Mutating a minibinder against a Clp protease subunit

The target is the ATP-dependent Clp protease proteolytic subunit from Mesangiospermae.

Target sequence: MSSRCDCRLLAWQVIPFLRGTAFEQPPPDLASFLYKNRIVYLGMCLVPSVTELMLAEFLYLQYEDAEKPIYMYINSTGTTKNGEKLGYETEAFAVYDAMSRYVKIPIFTLCIGNAWGEAALLLAAGAKGNRAALPSSTIMMKQPIGRFQGQATDVDIARKEIRNVKIEMVKLLSRHIGKPMEEIARDIRRPKYFSPSEAVDYGIIDKVLHNVKSQTDAGLVSEVKKELI

Starting minibinder sequence: SEERARRQLEELKEFFIRRIRLGSFSEEEKRENIRIVESAPDLETAARRVARALRSPGRSQPRLAEVYERYAERAEREARQ

Predicted structure:
């Protein structure tokens, strides 16, 4: 056996991609399948390149057919991974703005694994009644993570910006969850984890898709479409 | 209709230009890419020019380039109707 892990060998296994890890890139043939089915897949951390891709995909799908909904599948830890900040909250706000202002057709959101931090906001921002999660999903809300270095003036500016980002996050979460901002701000002071049923009770999503059992990507997509709208 | 197609061209050109301004291109590349989109006579041409820029060496973003290629293919099909 090789003394070195070779992730390419693991990629040869017959494992459905949509139920895989959030940091994997979709295979090329999966991309064509996703476009055909009007799926925008957030399957990794929210970084600028992912943001650019998602914005272009939303607009393309609306251009392709302005009469059909878009499906957004989410398996993401947001702007952080393993405790490290890899992106900025402005990436999530850019995606949110596209979903709420530029895309004029409904976007149905589905958590298929993780929807953490900013990804939980995007999950909640879906079309009311059609925000969902698979039974094994984990949804987590947390306040923005701050990072500062340098002179005292630079630290003070950074602290103000982090507070402004937190206020905006709390505002948007309150809008889509339907709870007062004070309650949201209190609940996200520390990471708060939700099972799918707890996420329904809290107002993050509308339903749990218990009848989706397929182990193939095509079967998963087909069963999800039966459950939404 | 030609009026609907012209309006779509201007809307999508503005979207492409905004994405270029906010994207990962250098400032020199941004100016050049905006210029070639603004000068494009139709949406297919504009989208193919952006896709080509996204596939250039040192800047390769093949997943994003594919989206713009899909724009171009859709625009080509619509223009033939």
């Amino acid at each position: 056996m090789s003394s070195r892990c070779d992730c390419r060998l693991l990629a040869w296994q017959v494992i459905p991609f949509l139920r895989g890890t959030a940091f994997e890139q979709p295979p090329p043939d999966l991309a064509s399948f996703l476009y055909k089915n009007r799926i925008v897949y957030l399957g990794m951390c929210l970084v600028p390149s992912v943001t650019e891709l998602m914005l272009a995909e939303f607009l393309y799908l609306q251009y392709e057919d302005a009469e059909k909904p878009i499906y957004m599948y989410i398996n993401s830890t947001g702007t952080t991974k393993n405790g490290e900040k890899l992106g900025y909250e402005t990436e999530a706000f850019a995606v949110y703005d596209a979903m709420s202002r530029y895309v004029k057709i409904p976007i149905f959101t589905l958590c298929i694994g993780n929807a953490w931090g900013e990804a939980a906001l995007l999950l909640a921002a879906g079309a009311k009644g059609n925000r969902a999660a698979l039974p094994s999903s984990t949804i987590m809300m947390k306040q923005p993570i701050g990072r500062f270095q340098g002179q005292a003036t630079d630290v003070d500016i950074a602290r103000k910006e982090i507070r402004n980002v937190k206020i905006e996050m709390v505002k948007l979460l309150s809008r889509h969850i339907g709870k007062p901002m004070e309650e949201i701000a209190r609940d996200i002071r520390r990471p708060k984890y939700f099972s799918p049923s707890e996420a329904v009770d809290y107002g993050i999503i509308d339903k749990v898709l218990h009848n989706v059992k397929s182990q193939t990507d095509a079967g998963l997509v087909s069963e999800v479409k039966k459950e939404l709208i | 209709s030609e009026e609907r197609a012209r309006r779509q061209l201007e809307e999508l050109k503005e979207f492409f230009i905004r994405r270029i301004r906010l994207g990962s291109f250098s400032e020199e590349e941004k100016r050049e890419n905006i210029r070639i989109v603004e000068s494009a006579p139709d949406l297919e041409t504009a989208a193919r020019r952006v896709a080509r820029a996204l596939r250039s060496p040192g800047r390769s973003q093949p997943r994003l380039a594919e989206v713009y290629e899909r724009y171009a293919e859709r625009a080509e099909r619509e223009a033939r109707q």

All structures and effects on binding described here are computed predictions, not experimental measurements.

Mutant 1. Aspartate in place of Leu12, in the binder's first helix, is predicted to be deleterious. The leucine rests against target Leu59, whereas the mutant has no reliable placement on the target. Trading a hydrophobic contact for a charge may be costly in this setting, but there are no trustworthy new contacts to confirm it. The starting sequence remains the working design.

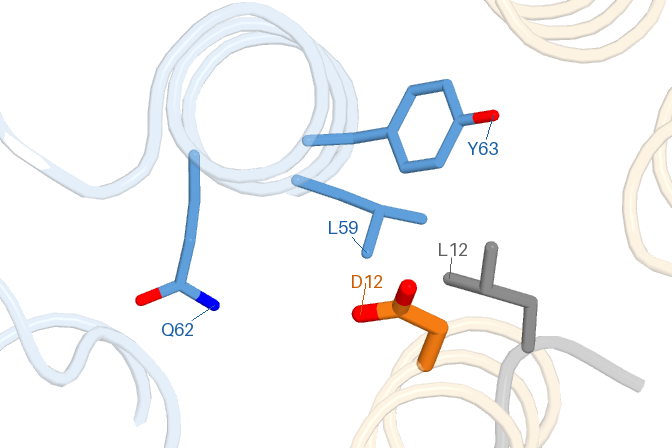
Aspartate (orange) in place of binder Leu12 (gray), with target Leu59, Gln62 and Tyr63 (blue). Dashes in these pictures mark polar contacts in a single prediction; the text goes by what most predictions agree on, which may be fewer bonds.

Mutant 2. With leucine in place of Arg18, also in the first helix, the binder underperforms in silico. The arginine forms a hydrogen bond to target Tyr102, which a leucine side chain cannot do. The mutant's bound arrangement is uncertain, so the cause could be the missing bond or the loss of a long, charged side chain more generally. Arg18 stays.

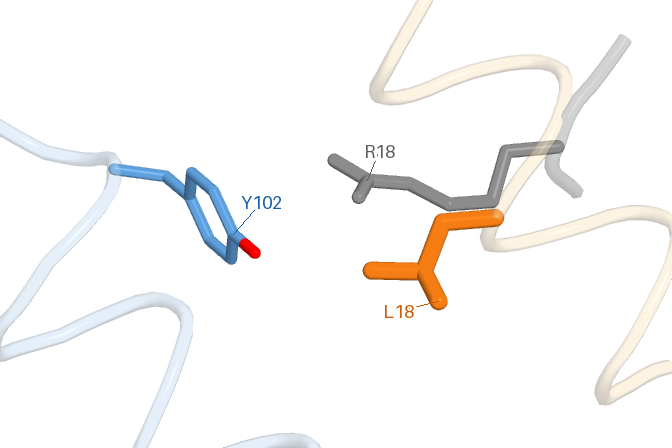
Leucine in place of binder Arg18, shown with target Tyr102.

Mutant 3. Threonine in place of Arg70, in the binder's fourth helix, has a strongly negative predicted effect. Arginine does two jobs here, hydrogen bonding to target Ser32 and lying against target Tyr35 and Tyr60. No dependable complex emerges with threonine, which is probably too short to span these partners and is also less suited to a helix. The mutation is dropped.

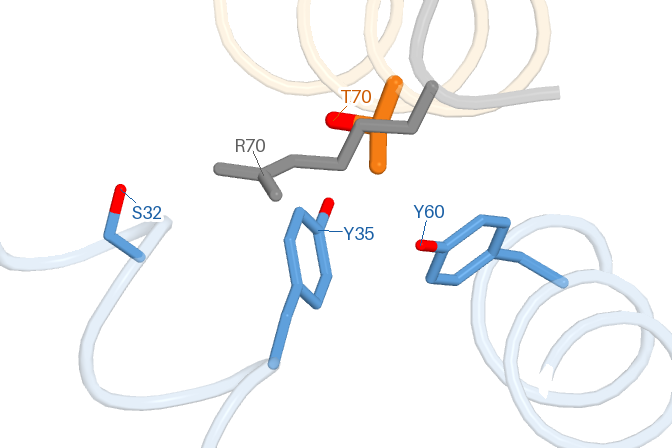
Threonine in place of binder Arg70, with target Ser32, Tyr35 and Tyr60.

Mutant 4. Tyrosine in place of binder Arg70 is far inferior to the working design by the score. In principle, its ring could meet target Tyr35 and Tyr60 and its hydroxyl could bond to Ser32, yet the mutant finds no convincing fit. This suggests that arginine's flexible reach or positive charge matters more than bulk, and Arg70 is retained.

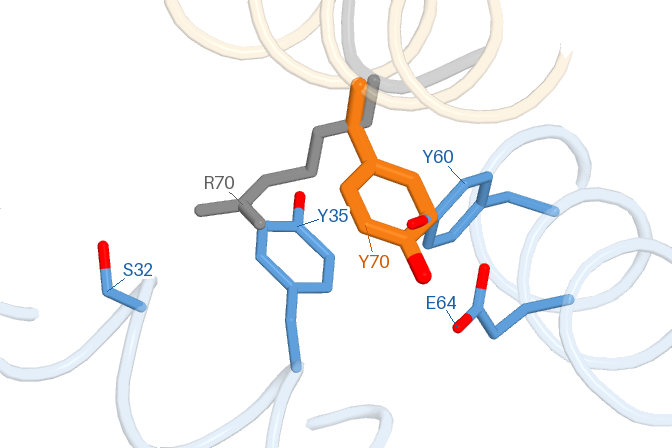
Tyrosine in place of binder Arg70, overlaid on the earlier design's pose, with target Ser32, Tyr35, Tyr60 and Glu64.

Mutant 5. Alanine in place of binder Phe15, together with arginine in place of Leu64, is predicted to impair binding severely. Phe15, in the first helix, covers target Leu55 and Leu59, while Leu64, in the fourth, meets target Glu52 and Leu53. The mutant cannot be positioned with confidence. Both helices probably lose hydrophobic packing, but the two effects cannot be separated, and neither mutation is kept.

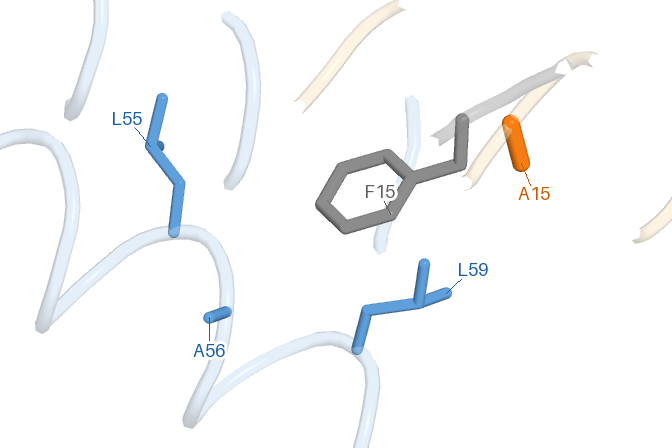
Alanine in place of binder Phe15, overlaid on the earlier design's pose, with target Leu55, Ala56 and Leu59.

Mutant 6. Lysine in place of Glu78, near the end of the binder's fourth helix, is predicted to be beneficial. The glutamate hydrogen bonds to target Tyr63, while the lysine lies against that residue and bonds to its backbone. Lysine plausibly suits the site because its methylene chain supplies packing and its amino group can donate to a backbone carbonyl. This mutant becomes the working design.

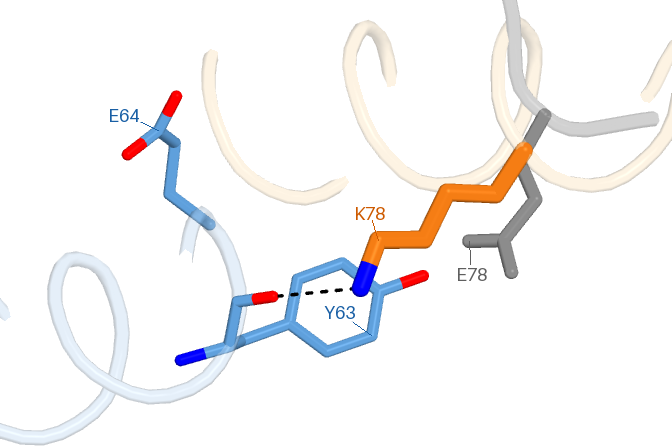
Lysine in place of binder Glu78, with target Tyr63 and Glu64.

Mutant 7. With tyrosine in place of binder Leu64, the predicted effect is strongly negative. Leucine sits against the target helix at Glu52 and Leu53, and the tyrosine mutant has no well-defined binding mode. A long, rigid ring with a polar tip may be hard to accommodate where the two helices meet. The working design keeps Leu64.

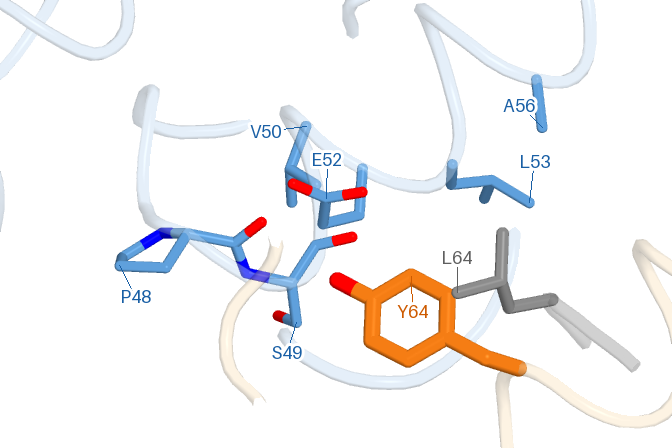
Tyrosine in place of binder Leu64, overlaid on the earlier design's pose, with target residues including Ser49, Glu52 and Leu53.

Mutant 8. A binder with phenylalanine in place of Leu64 and methionine in place of Arg70 greatly underperforms in silico. The original residues contact target Glu52 and Leu53, and target Ser32, Tyr35 and Tyr60, respectively. Methionine cannot reproduce arginine's hydrogen bond, and phenylalanine may crowd its neighbours, but the complex is too uncertain to show either effect. Both mutations are set aside.

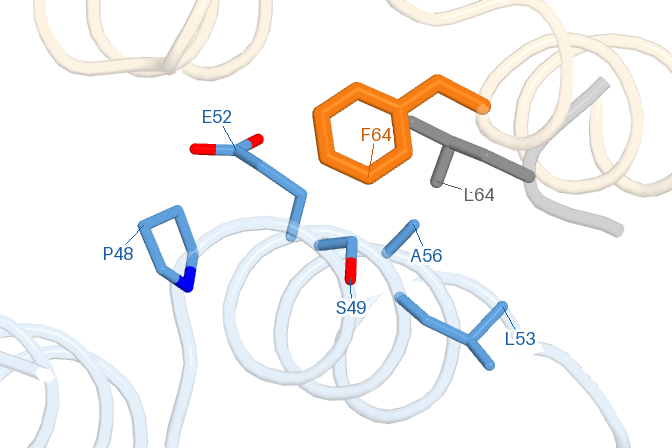
Phenylalanine in place of binder Leu64, overlaid on the earlier design's pose, with target residues including Glu52, Leu53 and Ala56.

Mutant 9. Alanine in place of Val67, in the binder's fourth helix, is predicted to be highly deleterious. Valine nestles against target Ala56 and Glu57, and without it the binder has no reliable position. Because alanine generally favors helices, lost packing is a likelier explanation than a weakened helix: two methyl groups disappear opposite an already small target residue. Val67 stays.

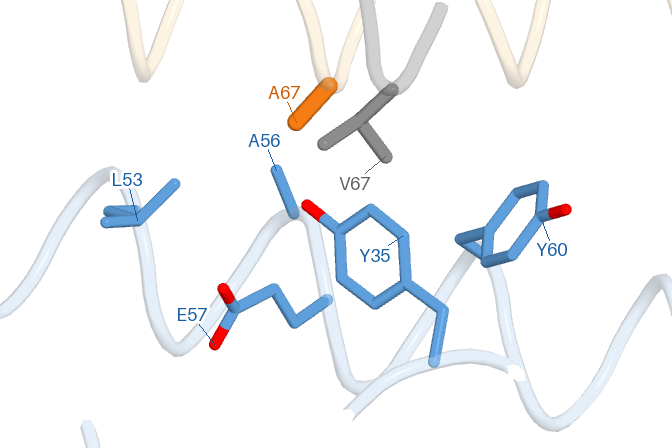
Alanine in place of binder Val67, with target Tyr35, Leu53, Ala56, Glu57 and Tyr60.

Mutant 10. Aspartate in place of binder Leu64 is predicted to impair binding sharply. Leucine's contacts with target Glu52 and Leu53 give way to an unresolved interface. A carboxylate is costly to remove from water, and here it might also be repelled by target Glu52. The working design is unchanged.

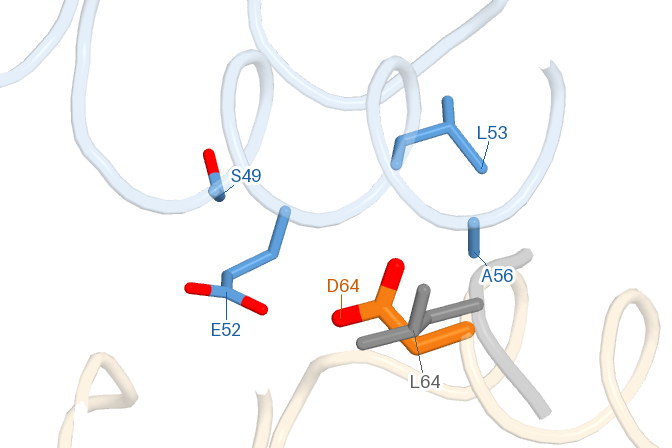
Aspartate in place of binder Leu64, overlaid on the earlier design's pose, with target Ser49, Glu52, Leu53 and Ala56.

Mutant 11. Phenylalanine in place of binder Leu64, now on its own, is far inferior by the score. No credible arrangement replaces leucine's fit against target Glu52 and Leu53. This mutation could therefore account for the outcome of mutant 8, leaving the effect of methionine at position 70 unknown. Hydrophobicity alone appears insufficient at position 64, and leucine is kept.

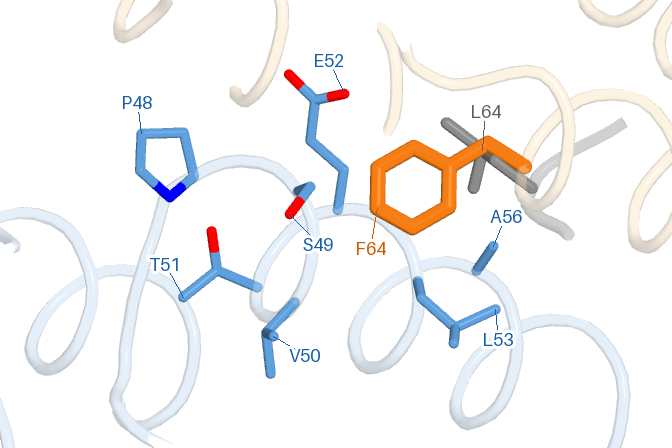
Phenylalanine in place of binder Leu64, with target Pro48 through Leu53 and Ala56.

Mutant 12. For phenylalanine in place of binder Lys78, the predicted effect is strongly negative. Where lysine both leans on target Tyr63 and bonds to its backbone, the ring only grazes it. The binder also shifts, so that its Gln8 leaves target Tyr63 and its Arg63 reaches target Pro26. A side chain able to hydrogen bond, as both glutamate and lysine do here, may help hold this end in position. Lys78 remains.

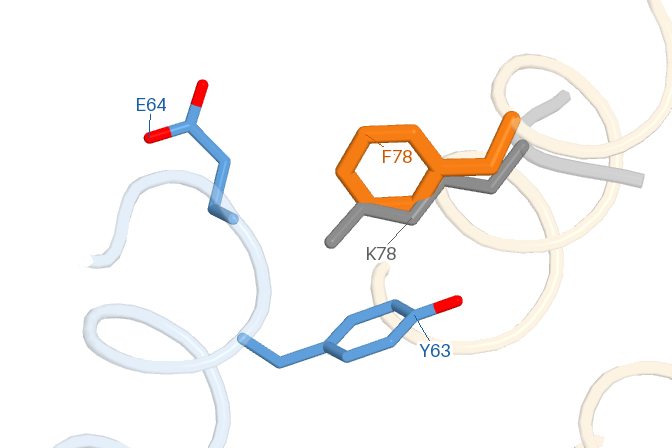
Phenylalanine in place of binder Lys78, with target Tyr63 and Glu64.

Mutant 13. With aspartate in place of Leu12 and leucine in place of Arg74, the binder greatly outperforms the working design in silico. Arg74, in the fourth helix, touches target Tyr63 and Glu64 and bonds to the latter's backbone. Leucine gives up that bond, keeps both neighbours and adds target Tyr60. Binder position 12, which in the working design already contacts target Tyr63, keeps that contact as aspartate. Elsewhere, binder Lys78 gains packing with target Glu64, and binder Arg18 loses its hydrogen bond to target Tyr102, so that bond seems dispensable here. A leucine against two aromatic rings is a plausible source of the gain, especially as Asp12 alone is unfavorable in mutant 1. However, the background differs and Leu74 is not tested alone, so the credit belongs to the pair. Both are carried forward.

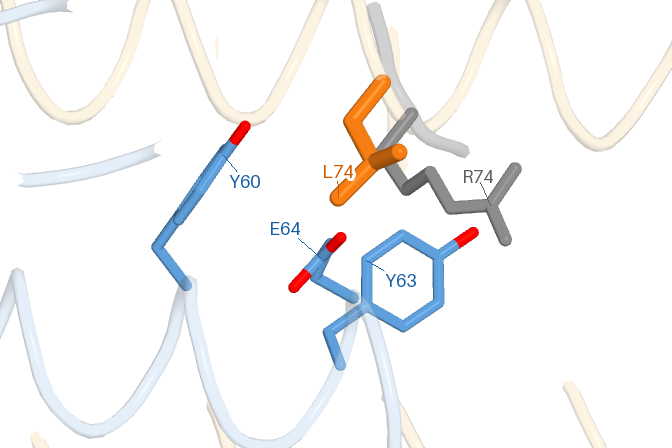
Leucine in place of binder Arg74, with target Tyr60, Tyr63 and Glu64.

Mutant 14. Leucine in place of binder Phe16, combined with methionine in place of Leu64, is predicted to be strongly deleterious. Phe16, in the first helix, presses against target Leu59, and Leu64 still meets target Glu52 and Leu53. Although both replacements are hydrophobic, the mutant's placement is unreliable. Shape probably matters at one or both sites, and neither mutation is adopted.

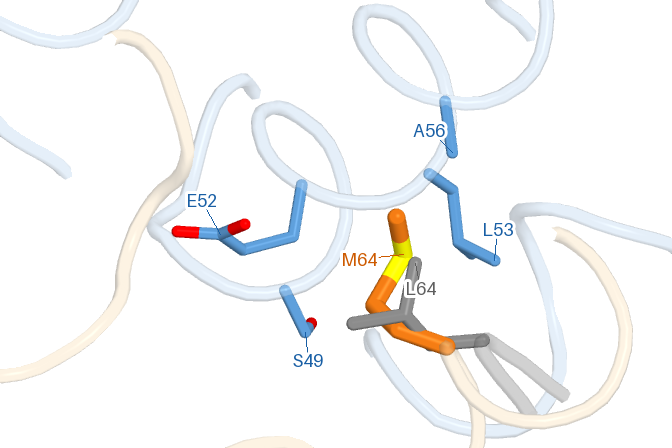
Methionine in place of binder Leu64, overlaid on the earlier design's pose, with target Ser49, Glu52, Leu53 and Ala56.

Mutant 15. Phenylalanine in place of Arg19, in the binder's first helix, is predicted to improve binding. Arginine runs along target Glu52, Leu55, Ala56 and Leu59, forming a salt bridge with Glu52 and a hydrogen bond to its backbone. Phenylalanine instead settles among target Leu55, Phe58, Leu59, Ala98 and Tyr102. Binder Leu22 also gains contact with target Leu55, and binder Ser24 with target Glu52. Covering this hydrophobic patch apparently outweighs the lost polar interactions, and Phe19 joins the working design.

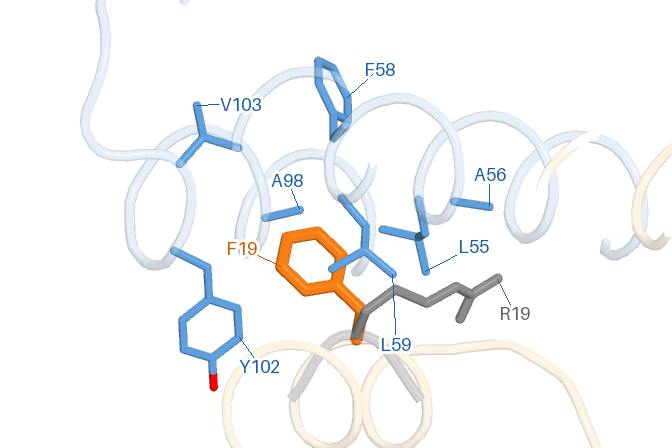
Phenylalanine in place of binder Arg19, with target residues including Leu55, Phe58, Leu59, Ala98 and Tyr102.

The best design overall carries Asp12, Phe19, Leu74 and Lys78, and is far superior to the start by the score.

Final sequence: SEERARRQLEEDKEFFIRFIRLGSFSEEEKRENIRIVESAPDLETAARRVARALRSPGRSQPRLAEVYERYAELAERKARQ

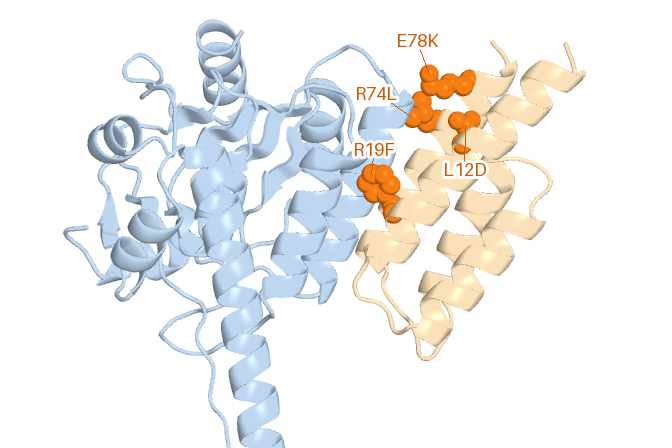
The whole final complex, with the target pale blue, the binder pale orange and the side chains that differ from the start as orange spheres.

For this target, the predictions favor a closely fitted hydrophobic face with hydrogen bonds around it. On the binder's first helix, aromatic rings at positions 15, 16 and 19 gather around target Leu59, with Phe19 and Leu22 extending to target Leu55, Ala98 and Tyr102. In the following loop, binder Ser24 and Phe25 use their backbones to bond to target Glu52.

On the fourth helix, the favored residues are leucine at 64 and valine at 67, against target Glu52, Leu53, Ala56 and Glu57, and arginine at 70, reaching target Ser32, Tyr35 and Tyr60. Binder Tyr71 and Leu74 cover target Tyr60 and Tyr63, although Leu74 is supported only in company with Asp12. At 78, lysine provides both packing and a hydrogen bond to the target backbone.

The predictions argue against aromatic rings or aspartate at binder position 64, shrinking 67 to alanine, threonine or tyrosine at 70, leucine at 18 and phenylalanine at 78. They favor added hydrophobicity only where the side chain's shape suits the target surface opposite it.